Nanobody design against a bacterial carrier domain-containing protein

The nanobody covered a largely helical face of its target, a bacterial carrier domain-containing protein, where glutamates and an arginine lay beside aromatic and aliphatic side chains. All structures and binding outcomes here were computed, and none was tested by experiment.

Target: MTDKLEIVPERDVKEVLRRYITENFLSRAGLKGLDDTDSLMEKGIIDSTGVLELLGFIEEEFTIRVEDGEVIPDNLDSLQKLTTFIQRKLAHAGQ

Starting nanobody: QVQLVESGGGLVQPGRSLRLSCAASGYSLSGSGMAWYRQAPGKQRELVASINVIGITNYADSVKGRFTISRDNGKNTVYLQMNSLKPEDTAVYYCNVRYYGYWGQGTQVTVSS

This is the structural model for those sequences.
């Protein structure tokens, strides 16, 4: 990776994630809205297969690597947790 | 109601340039990765260039250094600048919104003397 990473504001990361989750998971679950702190697993929005799809999306679209030890609910189980996690990963990649 | 419309294709001589455009309506491109694919007759569709949500680009080896993907969020449009065109670049070119399954209808590029 030789290109300089752009700084992505928290709002922009969150809205990218909201669109992806809405278009690929929320509609299939029959839900119309997603609060930032909603548990994605408890609300049935994402199952174990959905987590794998989500990881592929974020690694490709944000050019980050998610380690096995980082695949935990504290990082992934809500829009806000995902946003915080991705921003932390982007800040380190941009160093 | 999402539409992607490719334009800018045509018949050109080897060594010339073309700029393809992919204009989107009903969908904002700024929050999505975009890609250009091409398909020559009798061949499988192949990735030509991509740009992800943070602006990182990737290119097929066969076009690296000659083609440039870019986007203009104000015009909701993705471009493919194609320089030093070769007969091997002859194909139908498609734009695609990554991870969402939205495709344009394609624009023909023919490179021939």
């Amino acid at each position: 990776m030789t290109d300089k990473l752009e700084i992505v504001p928290e709002r922009d990361v969150k809205e990218v994630l909201r669109r992806y989750i809405t278009e690929n998971f929320l509609s299939r679950a029959g839900l119309k809205g997603l609060d930032d702190t909603d548990s994605l697993m408890e609300k049935g929005i994402i199952d174990s297969t959905g987590v794998l799809e989500l990881l592929g999306f974020i690694e490709e679209e944000f050019t980050i690597r998610v380690e096995d030890g980082e695949v935990i609910p504290d990082n992934l189980d809500s829009l806000q947790k995902l946003t915080t996690f991705i921003q932390r990963k982007l800040a380190h990649a941009g160093q | 109601q999402v539409q992607l419309v490719e334009s800018g294709g045509g018949l050109v001589q080897p060594g010339r340039s073309l700029r393809l455009s992919c204009a989107a309506s009903g969908y904002s491109l700024s929050g999505s990765g975009m890609a250009w694919y091409r398909q020559a007759p009798g061949k499988q569709r192949e990735l030509v260039a991509s740009i992800n949500v943070i602006g990182i680009t990737n290119y097929a080896d066969s076009v690296k250094g000659r083609f440039t993907i870019s986007r203009d969020n104000g015009k909701n449009t993705v471009y493919l600048q194609m320089n030093s065109l070769k007969p091997e670049d002859t194909a139908v070119y498609y734009c695609n919104v990554r991870y969402y399954g939205y495709w344009g209808q394609g624009t023909q590029v023919t490179v021939s003397s």

Numbering ran sequentially along each chain, without an antibody scheme. Initially, the binder's CDR1 loop met target R19 and E61, CDR2 covered target E60 to T63 and nearby hydrophobic residues, and CDR3 reached from target R19, Y20 and E23 to F57, E60 and E61.

1. N52Y ranked far worse than the starting design, which remained the current lead. Binder N52 had hydrogen-bonded to target T63 and the backbone of E60 and E61. The candidate could not be placed reliably, perhaps because a bulky ring did not fit where the small amide had bonded.

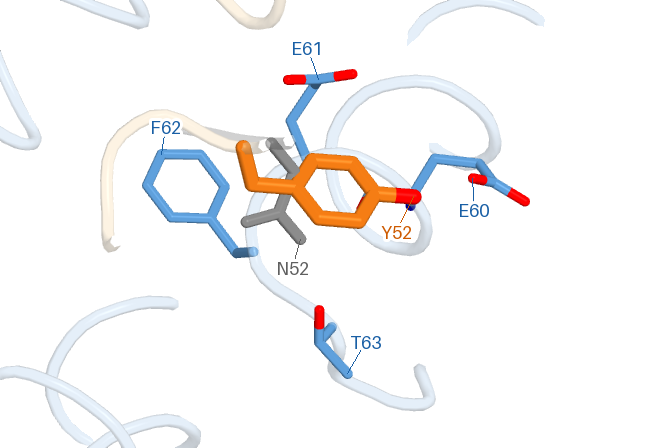
N52Y overlaid on the earlier pose, with the old side chain gray, the new one orange and target E60 to T63 blue. Only one of the repeated predictions is pictured each time, with dashes for its possible hydrogen bonds; the text goes by what most predictions agree on, which may be fewer bonds.

2. Y100T scored above the starting design and became the current lead. The tyrosine had rested against target R19, Y20 and E23 and bonded to the Y20 backbone, whereas threonine only grazed E23. Losing contacts did not explain the gain, though the ring may have been costly to accommodate.

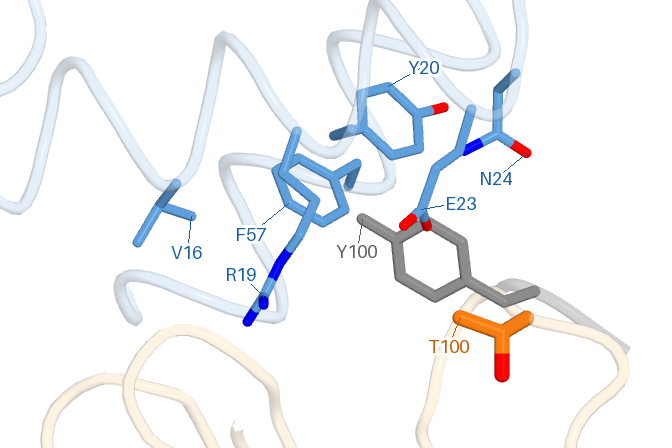
Y100T beside target R19, Y20 and E23.

3. S30K/Y99F was predicted to bind better, and both changes were carried forward. Binder position 30, previously without a stable contact, gained a backbone hydrogen bond to target R19. Binder F99 lay against target F57, E60 and E61, where tyrosine had met Y20, F57 and E61. Either change could have supplied the benefit.

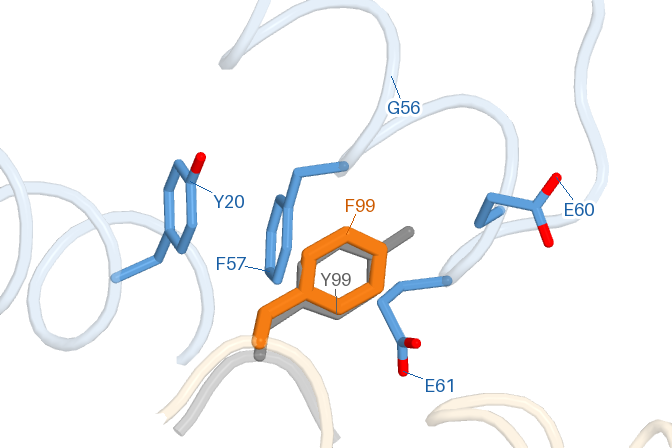
Y99F among target Y20, F57, E60 and E61.

4. G31F/I54L/I56V ranked about level with the current lead and was not kept. Binder F31 spread over target D12, E15, V16 and R19, and CDR3 gained hydrogen bonds to target E23 and N24. However, binder Y27 and S28 lost their hydrogen bonds and position 54 left target V8, while position 56 stayed marginal. Gains and losses may have cancelled.

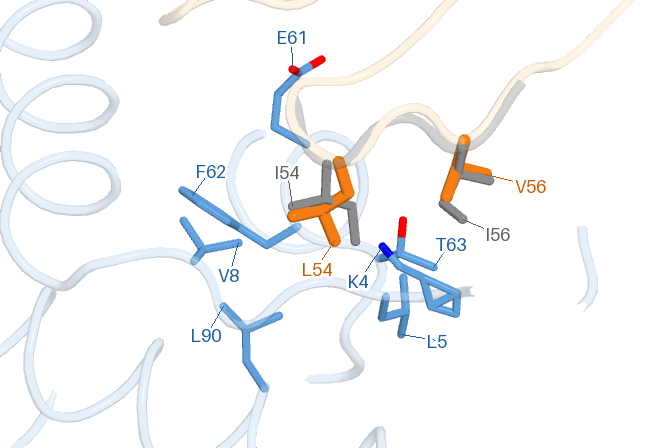
I54L/I56V near target V8, F62 and T63.

5. Y27I scored far below the current lead. The tyrosine had both packed against and hydrogen-bonded to target R19 and E23, while isoleucine retained only the R19 packing. Binder S28, K30 and G33 also lost backbone hydrogen bonds. Despite added CDR2 contacts, the tyrosine seemed hard to replace as a support for CDR1.

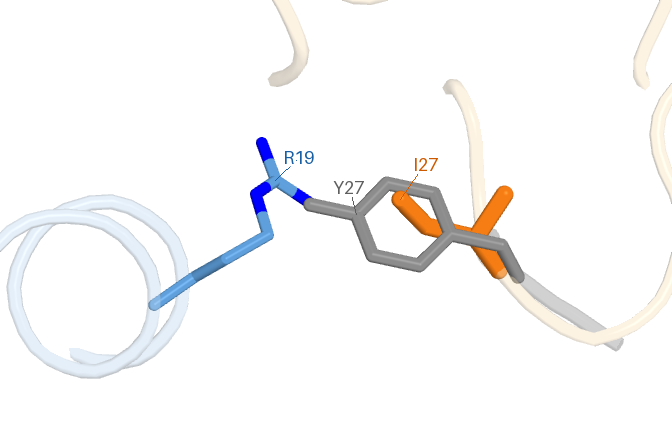
Y27I beside target R19, with the old binder overlaid on the new pose.

6. S28T/N58K was comparable by the score, leaving the current lead in place. Binder T28 kept the bond to target R19, as a backbone interaction could. Binder K58 formed a new salt bridge with target E60, and binder F99 reached target G56, but these additions brought no evident net benefit.

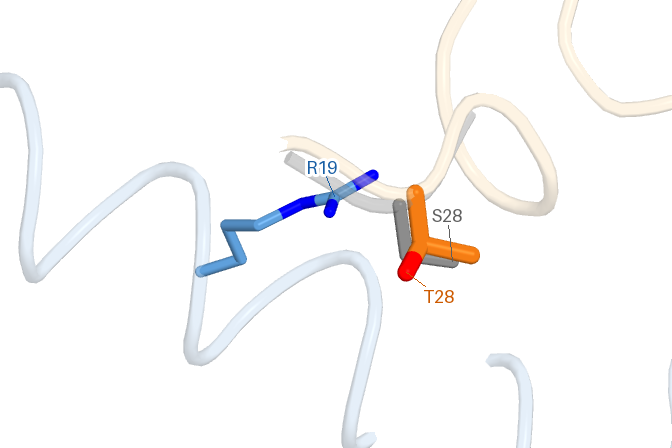
S28T next to target R19.

7. S28N/F99I was expected to be a far weaker binder than the current lead. No dependable pose emerged. Binder S28 had bonded to target R19 through its backbone, while the F99 ring had covered target F57, E60 and E61. Losing that flat aromatic surface was a plausible cause, though neither change was tested alone.

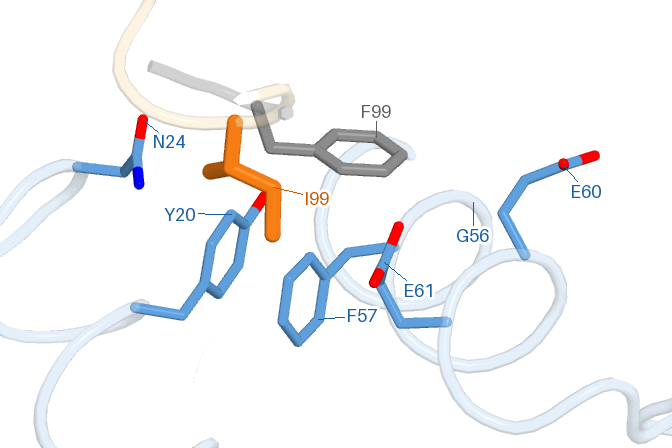
F99I overlaid on the earlier pose, near target Y20, F57 and E61.

8. N52D/R98N ranked far worse than the current lead. Its placement was too uncertain to assign contacts. Binder R98 had formed salt bridges with target E60 and E61, whose backbone binder N52 had engaged. Removing a positive charge and adding a negative one probably suited this acidic patch poorly.

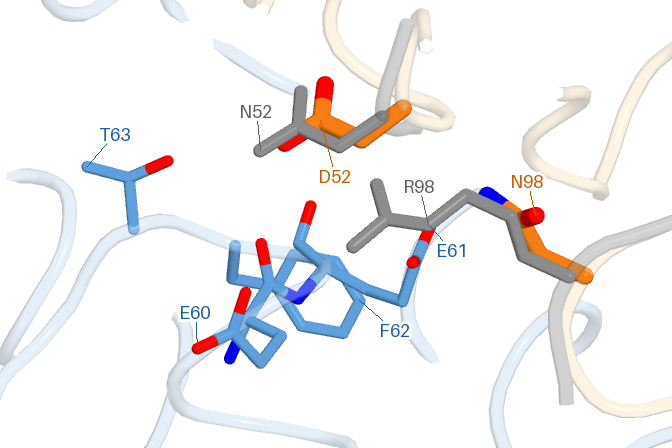
N52D/R98N overlaid on the earlier pose, beside target E60, E61 and T63.

9. S32T/I56S was inferior to the current lead by the score. Binder S56 gained a hydrogen bond to target T63, but binder positions 32 and 27 both lost theirs to target R19. The looser hold on that arginine may have outweighed the new bond.

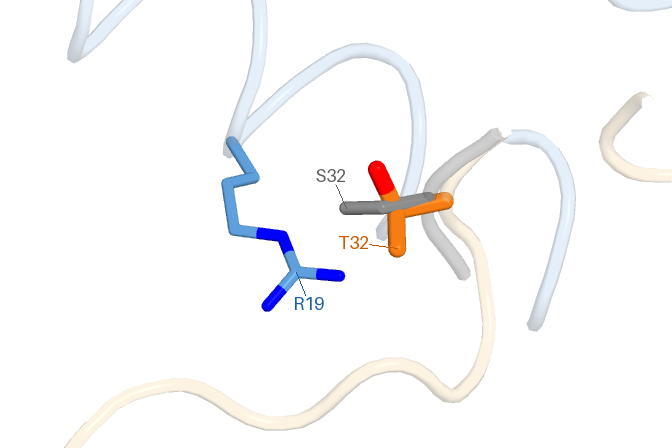
S32T beside target R19.

10. Y27F/G33N/I54S was predicted to bind far worse than the current lead. The changes removed the binder's Y27 hydroxyl, added bulk at a glycine whose backbone had bonded to target E61, and put a polar residue where isoleucine had met target V8 and F62. Any of these could have hurt, and no trustworthy pose was available to inspect.

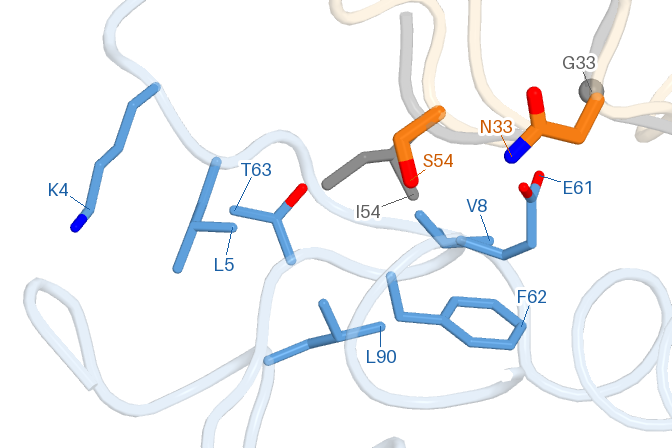
I54S and G33N overlaid on the earlier pose, near target V8, E61 and F62.

11. I54L/I56T scored below the current lead. Leucine preserved the packing against target V8 and F62, and threonine added a hydrogen bond to target T63. Between them in CDR2 these changes may have shifted the loop, since binder V53 lost its backbone-to-backbone bond with target E61.

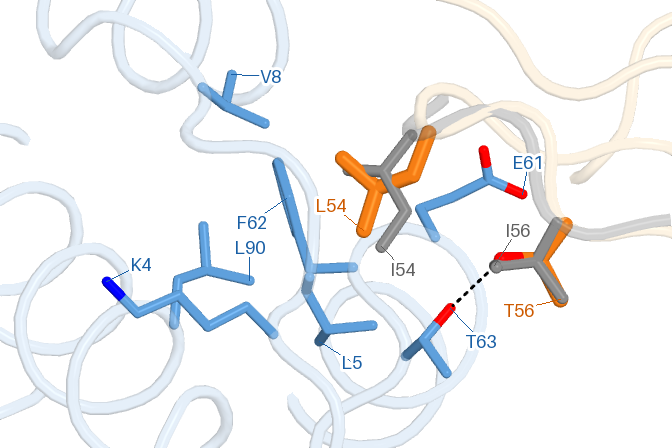
I54L/I56T with target V8, E61, F62 and T63.

12. G31F/T100S/Y102R was superior by the score and became the current lead. Binder F31 covered target D12, E15 and V16, where glycine had offered little. Binder R102 turned a glancing contact with target E23 into a salt bridge, while S100 remained peripheral. Binder F99 gained a backbone bond to target N24, and binder K30 lost its bond to target R19. Added packing and charge pairing probably helped, but their shares could not be separated.

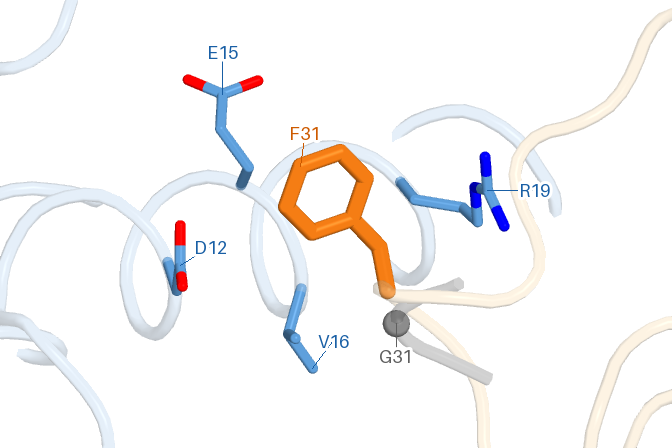
G31F against target D12, E15, V16 and R19.

13. F31M/S32T/V53I ranked far worse than the new current lead. Methionine left target E15 and V16, reaching V8 and making a backbone bond to R19, while binder T32 and I53 kept their predecessors' contacts. Binder K30 lost a salt bridge with target D12, and binder F99 lost target Y20 and N24, suggesting a disturbance that spread beyond the changed residues.

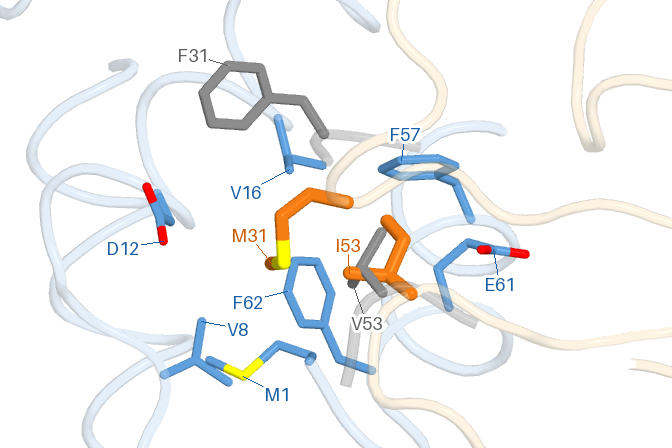
V53I and F31M near target V8, D12, V16 and F62.

14. Y27I/N52R/F99R scored far below the current lead. It yielded no reliable pose. Y27I had already been damaging alone, and the arginines replaced the binder's compact N52 amide and F99 ring. Positive charge near target E60 and E61 did not rescue the combination.

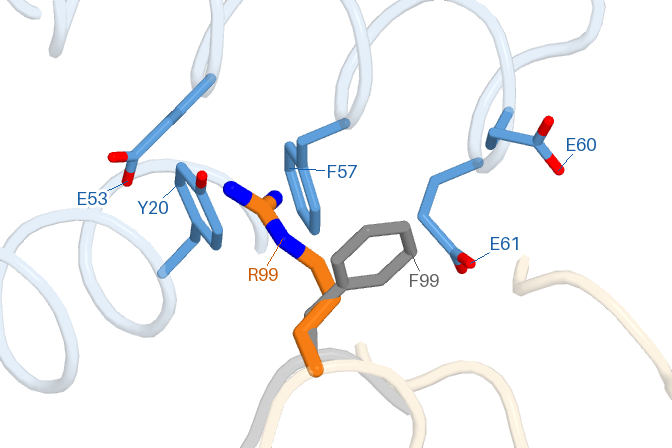
F99R overlaid on the earlier pose, among target Y20, F57, E60 and E61.

15. L29I/I54L was expected to be a weaker binder than the current lead. Binder position 29 made no lasting target contact in either form. Binder L54 kept target F62 but traded V8 for K4 and L5, and binder Y27 stopped packing against target E23. An indirect effect on CDR1 shape was possible.

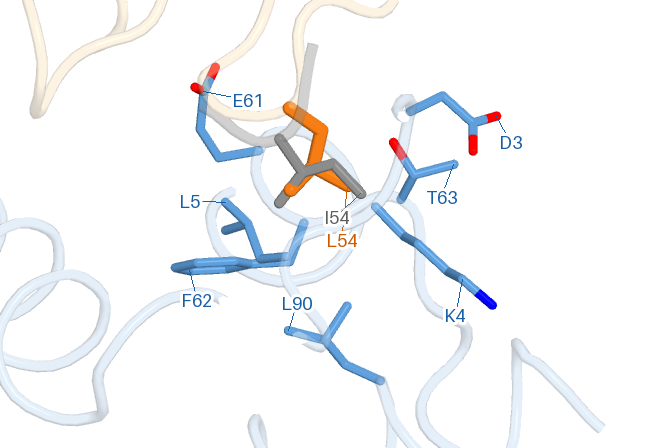
I54L near target K4, L5 and F62.

16. I54L/R98K ranked about the same as the current lead and was not adopted. Binder L54 held target F62 but lost V8. Binder K98 preserved the salt bridges with target E60 and E61, suggesting that either basic side chain could serve there.

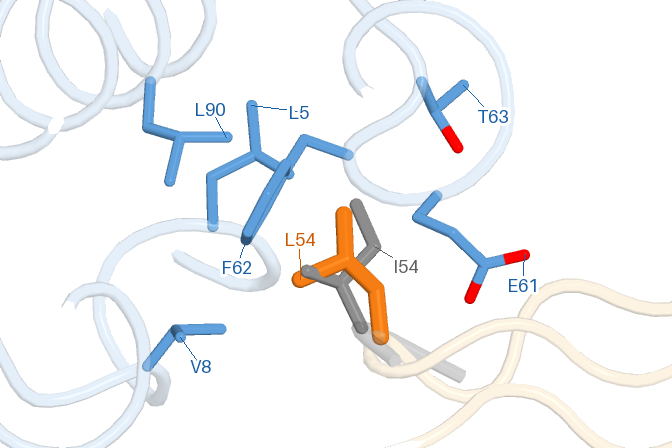
I54L beside target V8 and F62.

The best design was candidate 12, which carried S30K/G31F/Y99F/Y100S/Y102R relative to the start. It ranked far better than the starting nanobody, and its interface was predicted with confidence.

Final nanobody: QVQLVESGGGLVQPGRSLRLSCAASGYSLKFSGMAWYRQAPGKQRELVASINVIGITNYADSVKGRFTISRDNGKNTVYLQMNSLKPEDTAVYYCNVRFSGRWGQGTQVTVSS

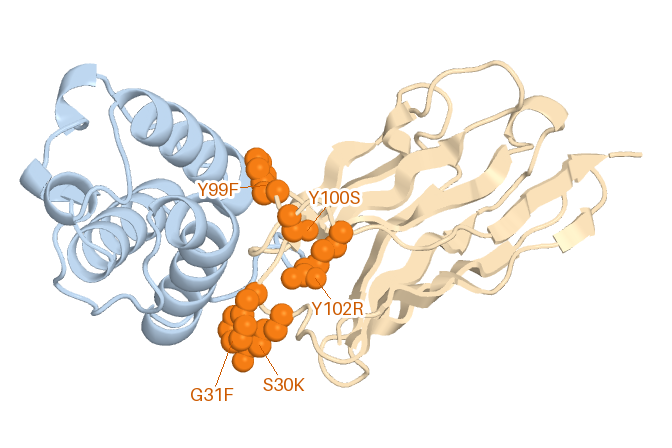
The final complex, with the target pale blue, the binder pale orange and side chains differing from the start as orange spheres.

The predictions favored a binder that met target E60 to T63 with a compact amide at position 52, a positive charge at 98, and backbone hydrogen bonds from G33 and V53. Binder I54 covered target V8 and F62, and leucine there appeared only in level or worse candidates. An aromatic ring at binder position 99 suited the surface around target F57. At target R19 and E23, the favored binder had tyrosine at 27, serine at 32 and a small residue at 100. Binder K30, F31 and R102 extended the interface with salt bridges and packing, although each was favored only in combination.

The clearest changes to avoid were Y27I and N52Y, each heavily penalized alone. The predictions also disfavored combinations that made the binder more negative opposite target E60 and E61, removed the ring at binder position 99, or gained a bond from binder position 56 while losing established hydrogen bonds to target R19 or E61.